# Side-chain replacements in a minibinder against SixA

A histidine set among arginines marks the site addressed here, on the phosphohistidine phosphatase SixA from Alteromonadaceae. The starting design was a helical minibinder of 66 residues.

Target sequence: MKIFVMRHGEAQLLAANDMQRALTSFGQQQAKDSAQWLQTHYLDNSTIDLAFVSPYLRTKQTFAELATTLTTTEVEYTQDIIPSGIVSLAHDYLDTRLSVAPDTQNILFVSHMPFVSYFVDALCGTCRSPLFATGSIAVIEYDIKSSSGVLETHFQG

Starting binder: SRERRERQIRSTANTLVDEHAAERAIMAALASSGMSDESRFLAREALKQTRQNIRIAEQALRELLQ

Predicted starting complex, target first:
């Protein structure tokens, strides 16, 4: 099964508060480009079976751009993957969701730095803490039996 | 290329804003009552990581702007 870990597109630096920082026009285009990349290289005629999206405006907008190109079966907006999220708790929750849905093949996370960097490490059992550009996607081949995966590629948007 | 460098500057600026917001949220959680010892330990580890990311991103931005 594949896990796609995506950082939101470029966002405005200023807003009334951090949760309300919206994507720039460039950030919207980054999300569209990343959706096309996923469709071409990994999804073709397949769907995202399960998407986890941080409830921040910029992550919701990033997912909305993806949804114009990609079909998604189930979406959960969750506090577990906000910027201050705890990666071990999110990893445990993922495995719980997969234990009751063993046919799940394609999983998407739309989140933020620093979370996405540490989440890739948690999923892969590494300490590399890869940096994510805005709109970038890490692709992980994941094994539910070992609760771990291998980082296959990191598309920089 | 110049375009790649400019994108890296904007992405790093976005990272700094995200990391500072994460730091504030973690500190607010640690100041609240009722947090379990396990949650408090995990939050303190996340705080150290966020602060390290701020230092790394600040240095990266300084190098990109030279």
């Amino acid at each position: 099964m594949k896990i796609f870990v995506m950082r939101h597109g470029e966002a405005q630096l200023l807003a009334a508060n951090d949760m309300q920082r919206a994507l720039t026009s460039f950030g919207q285009q980054q999300a569209k480009d990343s959706a096309q990349w996923l469709q071409t290289h990994y999804l073709d005629n397949s769907t995202i079976d399960l998407a986890f999206v941080s409830p921040y405006l910029r992550t919701k907008q990033t997912f909305a751009e993806l949804a114009t190109t990609l079909t998604t079966t189930e979406v959960e907006y969750t506090q577990d993957i906000i910027p201050s999220g705890i990666v071990s708790l999110a990893h445990d929750y993922l495995d719980t969701r997969l234990s009751v849905a063993p046919d799940t093949q394609n999983i998407l996370f739309v989140s933020h730095m620093p979370f996405v960097s540490y989440f890739v490490d948690a999923l892969c059992g590494t300490c590399r803490s890869p940096l994510f550009a805005t709109g970038s996607i890490a692709v992980i081949e994941y094994d539910i039996k070992s609760s771990s995966g291998v980082l296959e590629t990191h598309f920089q948007g | 290329s110049r375009e790649r460098r400019e994108r890296q500057i904007r992405s790093t600026a976005n990272t700094l804003v995200d990391e500072h917001a994460a730091e504030r949220a973690i500190m607010a959680a640690l100041a609240s009552s009722g947090m379990s010892d396990e949650s408090r330990f995990l939050a303190r580890e996340a705080l150290k990581q966020t602060r390290q990311n701020i230092r790394i991103a600040e240095q990266a931005l300084r190098e990109l702007l030279q």

All structures and effects described here were computed, not measured by experiment. The binder's first helix ran past target His8 and the neighbouring Arg7, Arg21 and Arg58, while its second helix lay against target Ile86 and Tyr118. Each step made a single replacement in the incumbent, the best design up to that point, and was judged against it.

## Step 1: N14D

Binder Asn14, in the first helix, hydrogen-bonded to the backbone of target Ala11 and packed against Thr134. The N14D mutant was classified as strongly affinity-reducing in the prediction. No reliable pose was obtained. Aspartate has nearly the shape of asparagine but is charged and cannot donate a hydrogen bond, so the amide was probably needed, particularly with target Glu10 nearby.

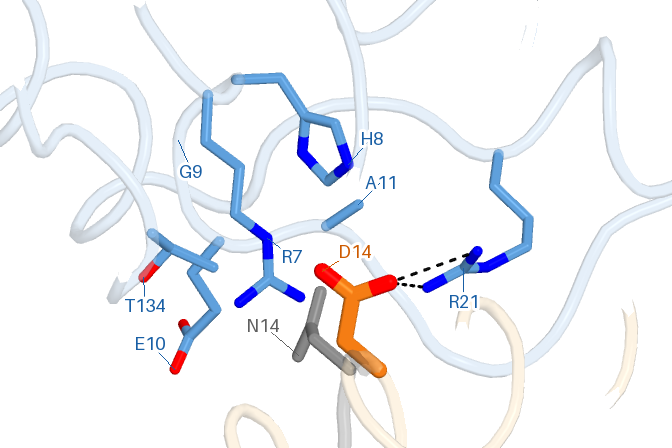
N14D is shown with the old side chain in gray, the new one in orange and target residues, including Glu10, Ala11, Arg21 and Thr134, in blue. Only one of the repeated predictions is pictured each time, with dashes for its possible hydrogen bonds; the description keeps to bonds found in a majority of the models.

## Step 2: N53K

Binder Asn53, in the second helix, formed a hydrogen bond with target Tyr118. In this binder, N53K sharply reduced predicted binding. The variant could not be placed with confidence. A long, charged lysine may have been hard to accommodate beside the largely nonpolar surface around Tyr118.

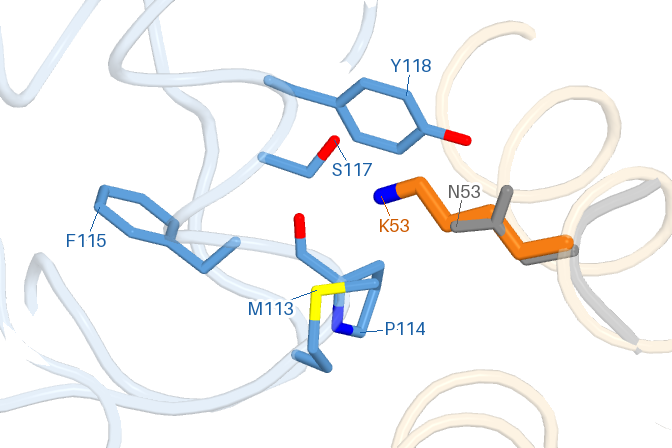
N53K, laid onto the earlier design's pose, is shown with target Met113, Pro114 and Tyr118.

## Step 3: R7E

Binder Arg7, near the start of the first helix, packed against target Phe26. Relative to the incumbent, R7E greatly weakened the modelled association with the target. The complex had no dependable pose. Arginine can lay its long chain and flat cationic group against an aromatic ring, an interaction that the shorter, anionic glutamate would be unlikely to reproduce.

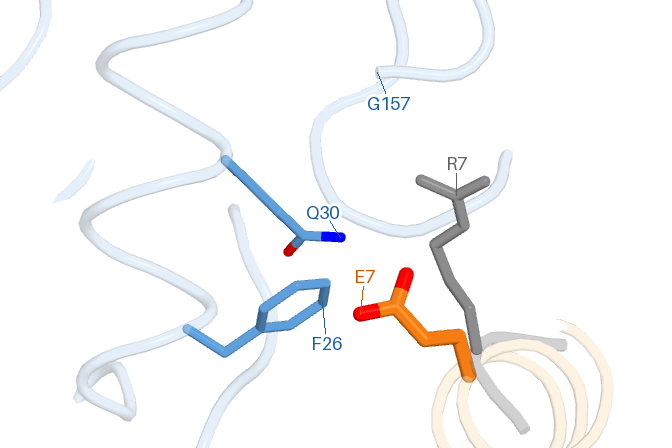
R7E, laid onto the earlier design's pose, is shown with target Phe26 and Gln30.

## Step 4: E19W

Binder Glu19, in the first helix, rested against target Pro114. What the E19W variant did to predicted binding was reduce it. Its placement on the target was uncertain. Although tryptophan often packs well on proline, the indole ring may have been too large for this space.

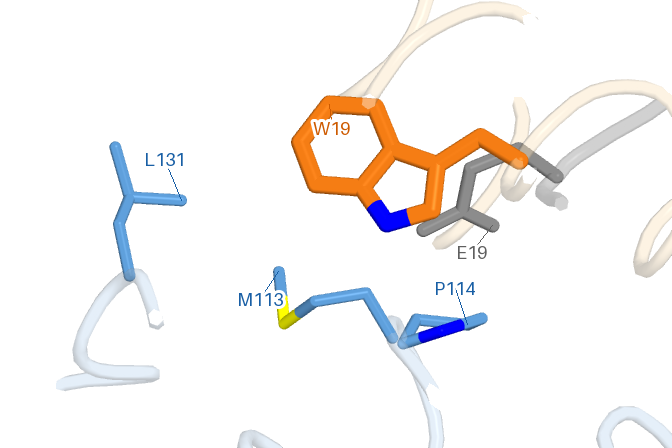
E19W is shown with target Met113, Pro114 and Leu131.

## Step 5: E19S

The same glutamate, packed on target Pro114, was replaced by serine. The computed effect of E19S on binding, judged against the incumbent, was a large improvement, and the replacement was carried forward.

Ser19 only grazed target Met113 and Pro114, but the second helix gained contacts: binder Leu42 reached target Leu89, and binder Thr50 and Asn53 packed on Pro114. Together with the tryptophan result, this suggested that a small side chain let the second helix settle onto the target. Removing a charge from a nonpolar patch may also have helped.

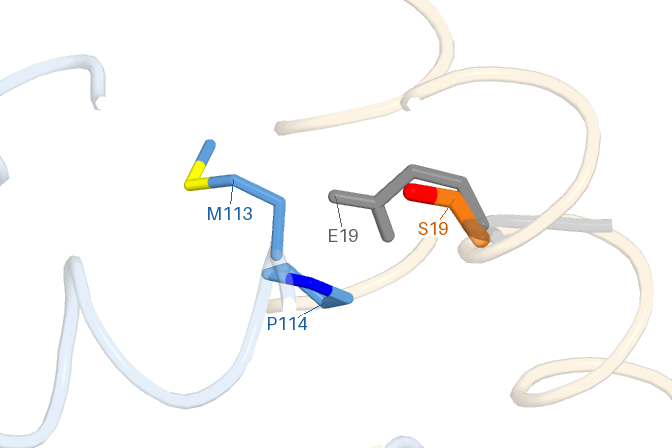
E19S is shown with target Met113 and Pro114.

## Step 6: T50M

Binder Thr50, in the second helix, now packed on target Pro114. With T50M, predicted binding worsened markedly. Met50 still touched the proline, but binder Ile56 lost its packing on target Leu131. The longer side chain may have propped the helix away from the surface.

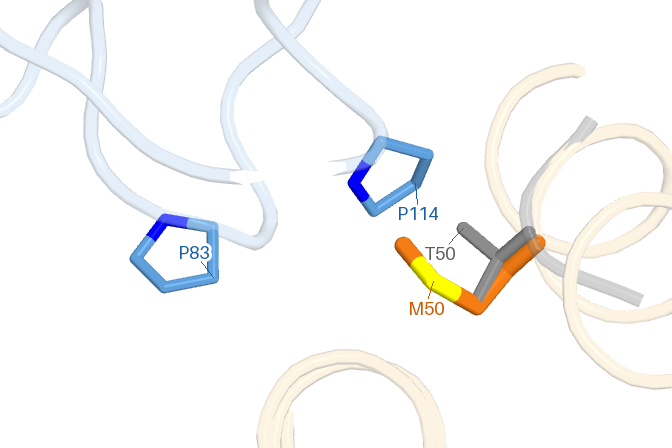
T50M is shown with target Pro83 and Pro114.

## Step 7: I26Y

Binder Ile26, late in the first helix, packed on Ser84 in a target loop. The I26Y mutant was predicted to be affinity-reducing. Tyr26 kept that packing and added hydrogen bonds to the backbone of Ser84 and Gly85. However, binder Thr50 parted from target Pro114, and binder Ile56 from Leu131. The ring apparently won its local bonds at the expense of the second helix's fit.

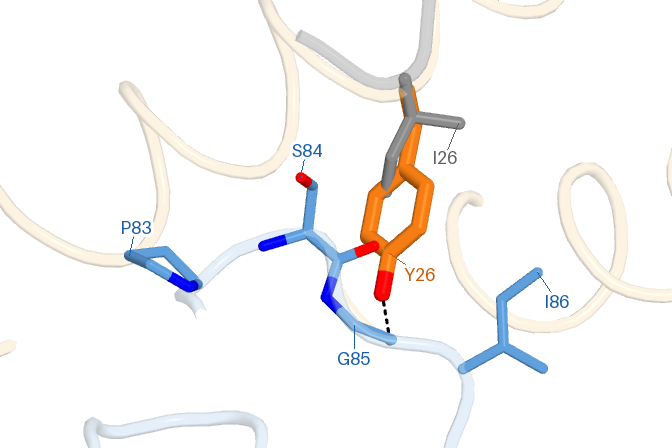
I26Y is shown with target Pro83, Ser84, Gly85 and Ile86.

## Step 8: S11A

Binder Ser11, in the first helix, hydrogen-bonded to the backbone of target Thr134 and, through both side chain and backbone, to target Arg7. In this binder, S11A was expected to reduce binding severely. No trustworthy pose emerged. Alanine favors helices and differs from serine only in lacking the hydroxyl, which pointed to that group as an anchor.

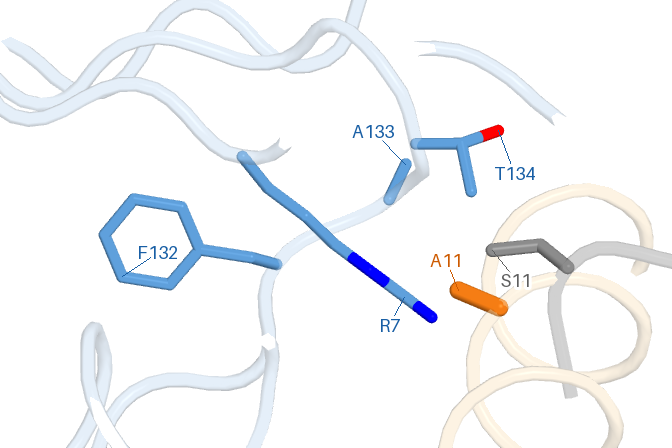
S11A is shown with target Arg7, Phe132, Ala133 and Thr134.

## Step 9: I56M

Binder Ile56, in the second helix, packed on target Leu131. Relative to the incumbent, I56M strengthened the predicted association, and it was retained alongside E19S. Met56 made only glancing contact with Leu131, so the contacts did not explain the gain. Methionine is unbranched and suits a helix somewhat better than isoleucine, which may have contributed.

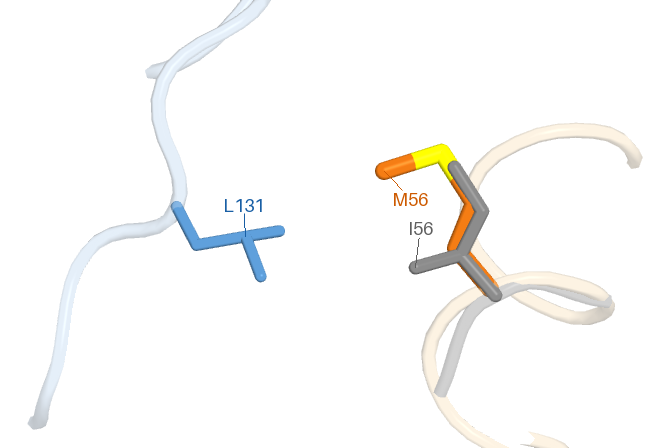
I56M is shown with target Leu131.

## Step 10: A43D

Binder Ala43, in the second helix, lightly brushed target Ile86. The A43D variant reduced modelled binding by a wide margin. Its position on the target could not be established. A carboxylate beside isoleucine would lose water without finding a partner, and aspartate is also a poor helix former.

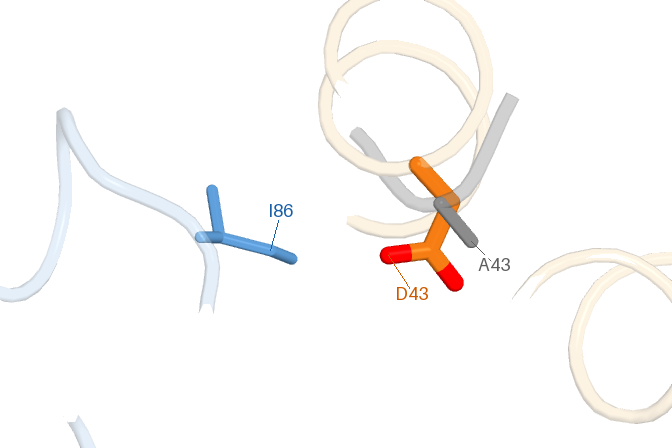
A43D is shown with target Ile86.

## Step 11: S11Y

In the current incumbent, binder Ser11 was hydrogen-bonded to the backbone of target Thr134. The predicted effect of S11Y on binding was a large reduction. Tyr11 packed on target Ala133 and made a main-chain hydrogen bond to target Arg7, but the bond to Thr134 was gone. A hydroxyl at the far end of a ring evidently could not stand in for one close to the helix.

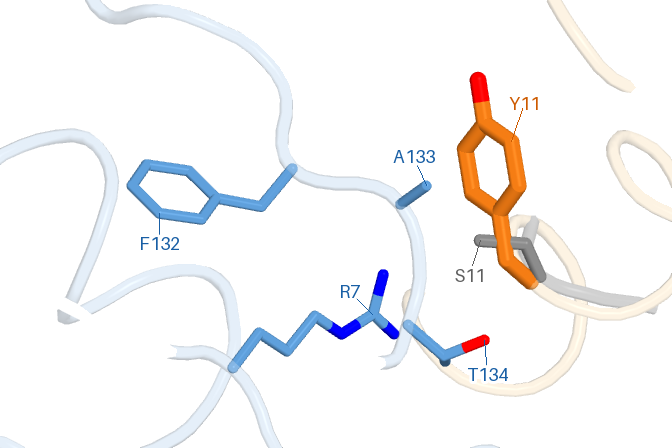
S11Y is shown with target Arg7, Phe132, Ala133 and Thr134.

## Step 12: A43S

Binder Ala43, just within reach of target Ile86, was next replaced by serine. For A43S, computed binding worsened substantially. Ser43 touched Ile86 just as faintly, while binder Thr50 lost its packing on target Pro114. Serine and aspartate are both more polar and less helix-favoring than alanine, so either property could underlie both results at this position.

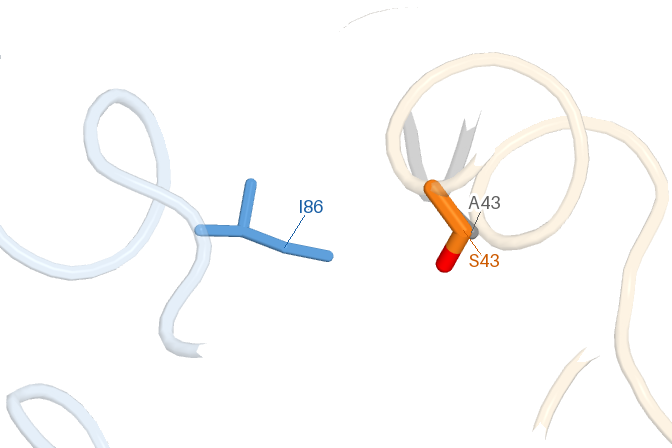
A43S is shown with target Ile86.

## Step 13: S11K

Lysine was substituted for binder Ser11, the partner of the target Thr134 backbone. The prediction classed S11K as strongly affinity-reducing. The model gave no reliable arrangement of the two chains. Lysine was probably too long to reproduce serine's bond, and it would bring a positive charge near target Arg7.

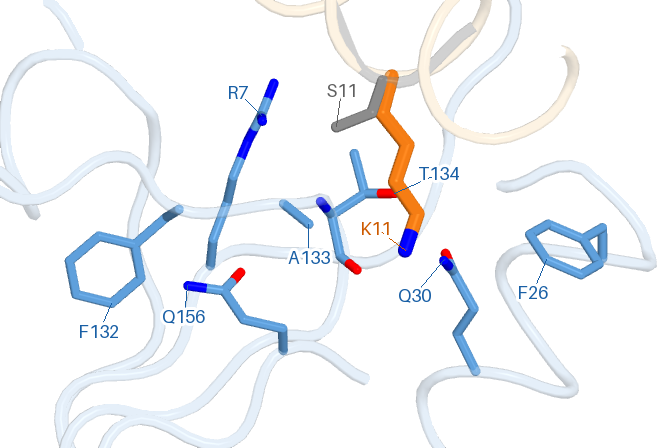
S11K, laid onto the earlier design's pose, is shown with target Arg7, Phe26, Ala133 and Thr134.

## Step 14: R10Y

Binder Arg10, in the first helix, packed against target Glu10 and formed a salt bridge with it. In this binder, R10Y greatly reduced predicted binding.

Tyr10 packed on target Glu10, Leu13 and Thr24, and the pose shifted. Binder Arg7 took over the salt bridge, while binder Asn14 and Val17 gained packing on target Glu10 and Leu13, respectively. Binder Ser11 lost its bond to target Thr134, and Asn14 lost both a hydrogen bond to target Arg21 and its packing on Thr134. The original salt bridge therefore seemed to hold the helix in position for its other polar contacts.

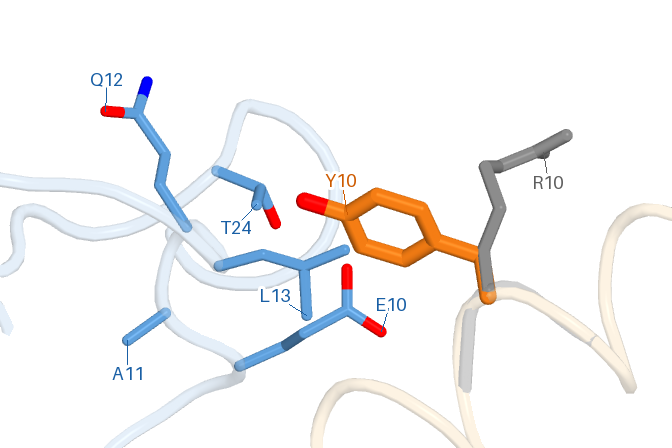
R10Y, with the old binder laid onto the new pose, is shown with target Glu10, Leu13 and Thr24.

## Step 15: L42I

Binder Leu42, in the second helix, packed on target Ile86 and Leu89. Relative to the incumbent, L42I considerably weakened the computed association. Ile42 reached only Ile86. Binder Arg10 also lost its packing on target Glu10, Ser11 its bond to Thr134, and Thr50 its contact with Pro114. Branching closer to the backbone probably shortened the side chain's reach and unsettled both helices.

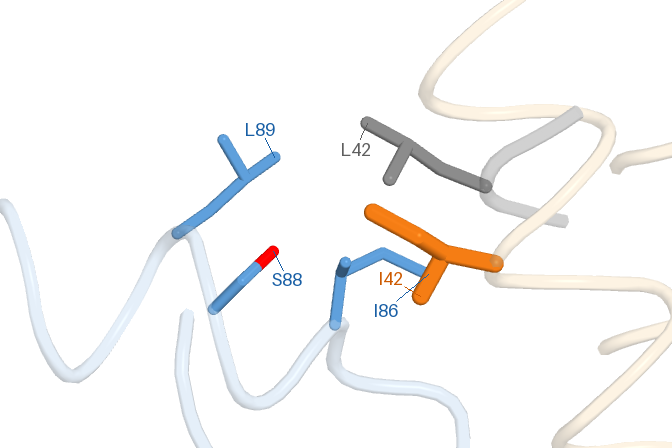
L42I is shown with target Ile86, Ser88 and Leu89.

## Step 16: S11G

Glycine removed the side chain with which binder Ser11 bonded to the target Thr134 backbone. The S11G variant lowered predicted binding steeply.

Gly11 made only marginal contact with target Glu10, and the binder moved. Binder Asn14 and Val17 gained packing on target Glu10 and Leu13, but Asn14 lost its bond to Arg21, Leu42 left Leu89, and Asn53 left Pro114. Since smaller and larger residues had all fared poorly, the likely requirement was serine's short-reaching hydroxyl.

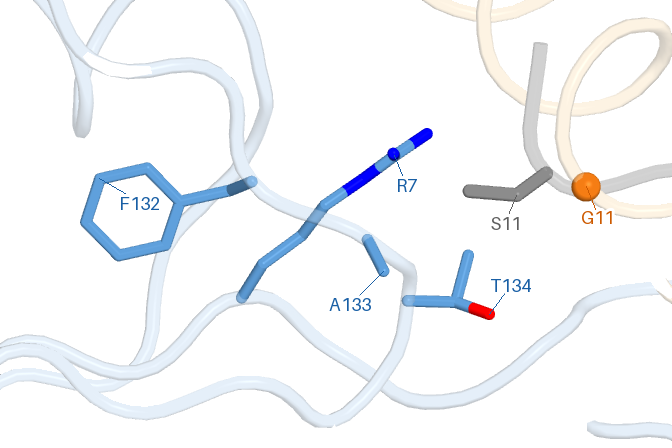
S11G is shown with target Arg7, Phe132, Ala133 and Thr134.

## Step 17: I26L

Binder Ile26, packed on target Ser84, was exchanged for its isomer. The modelled effect of I26L on binding was an improvement, and it joined E19S and I56M in the incumbent. Leu26 packed on the same serine, so the contacts offered no explanation. Leucine may have stabilized the helix without the bulk that tyrosine had introduced.

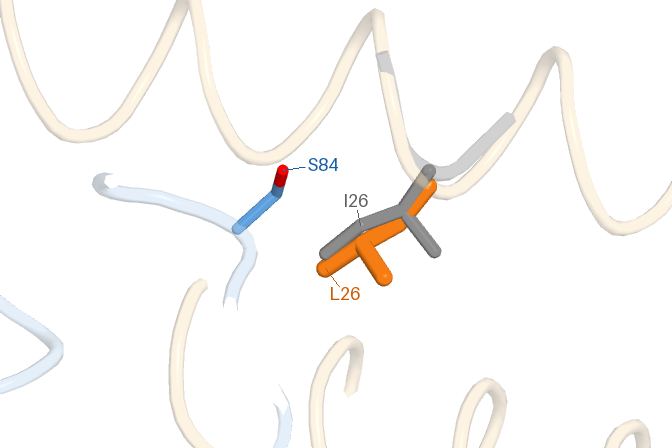
I26L is shown with target Ser84.

## Step 18: D18F

Binder Asp18, in the first helix, formed salt bridges with target Arg7, Arg21 and Arg58 and a hydrogen bond with His8, although it also lay near the like-charged target Asp18. With D18F, predicted binding worsened drastically. No credible pose was found. The carboxylate plausibly mimicked a phosphate in this cationic pocket, whereas phenylalanine would add bulk and leave the arginines without their counter-charge.

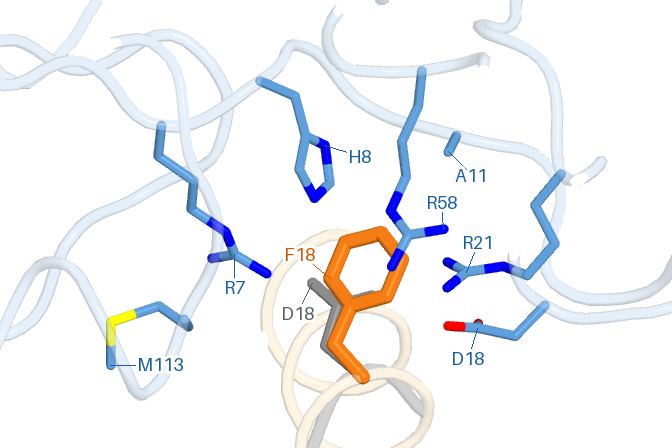
D18F, laid onto the earlier design's pose, is shown with target Arg7, His8, Asp18, Arg21 and Arg58.

## Step 19: A13K

Binder Ala13, in the first helix, packed on target Leu13. The A13K mutant was predicted to be essentially affinity-neutral, and the incumbent was kept. Lys13 packed on the same leucine, presumably through its aliphatic stem with the charge left in solvent.

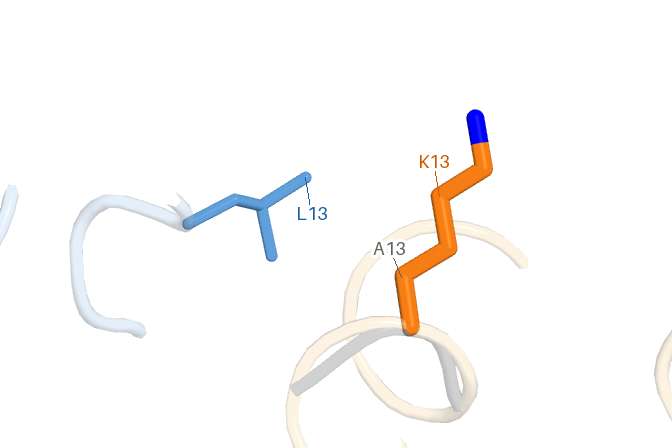
A13K is shown with target Leu13.

## The resulting design

The best design was E19S+I26L+I56M. Its predicted binding was far better than that of the starting design, and its interface was modelled with confidence.

Final binder: SRERRERQIRSTANTLVDSHAAERALMAALASSGMSDESRFLAREALKQTRQNIRMAEQALRELLQ

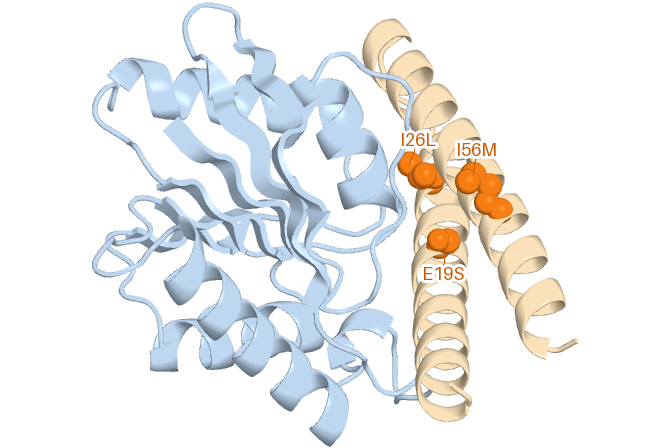
The whole final complex is shown with the target in pale blue, the binder in pale orange and the side chains that differ from the start as orange spheres.

## What the predictions favor against SixA

On the first helix, the predictions favored a precisely placed set of polar side chains. Binder Asp18 supplied a carboxylate to the target's pocket of arginines and histidine. Binder Asn14 offered an amide to the Ala11 backbone and Arg21, and Ser11 a short hydroxyl to the Thr134 backbone. Binder Arg10 paired with target Glu10, and binder Arg7 lay on Phe26. Every replacement tried at these positions carried a large predicted cost.

Elsewhere, they favored a close fit of modest side chains. A small residue at binder position 19 appeared to let Thr50 and Asn53 meet target Pro114. Leucine was preferred at position 42, against target Ile86 and Leu89, and at position 26, against Ser84. Alanine was best at position 43, and methionine outperformed isoleucine at 56 for reasons that remained unclear. Position 13 accepted either alanine or lysine.

The changes to avoid, according to the predictions, were added bulk at binder positions 19, 26 and 50, lysine at 53, polar residues at 43, and branching next to the backbone at 42. New local contacts were not worth having when they displaced those already holding the helices on the target.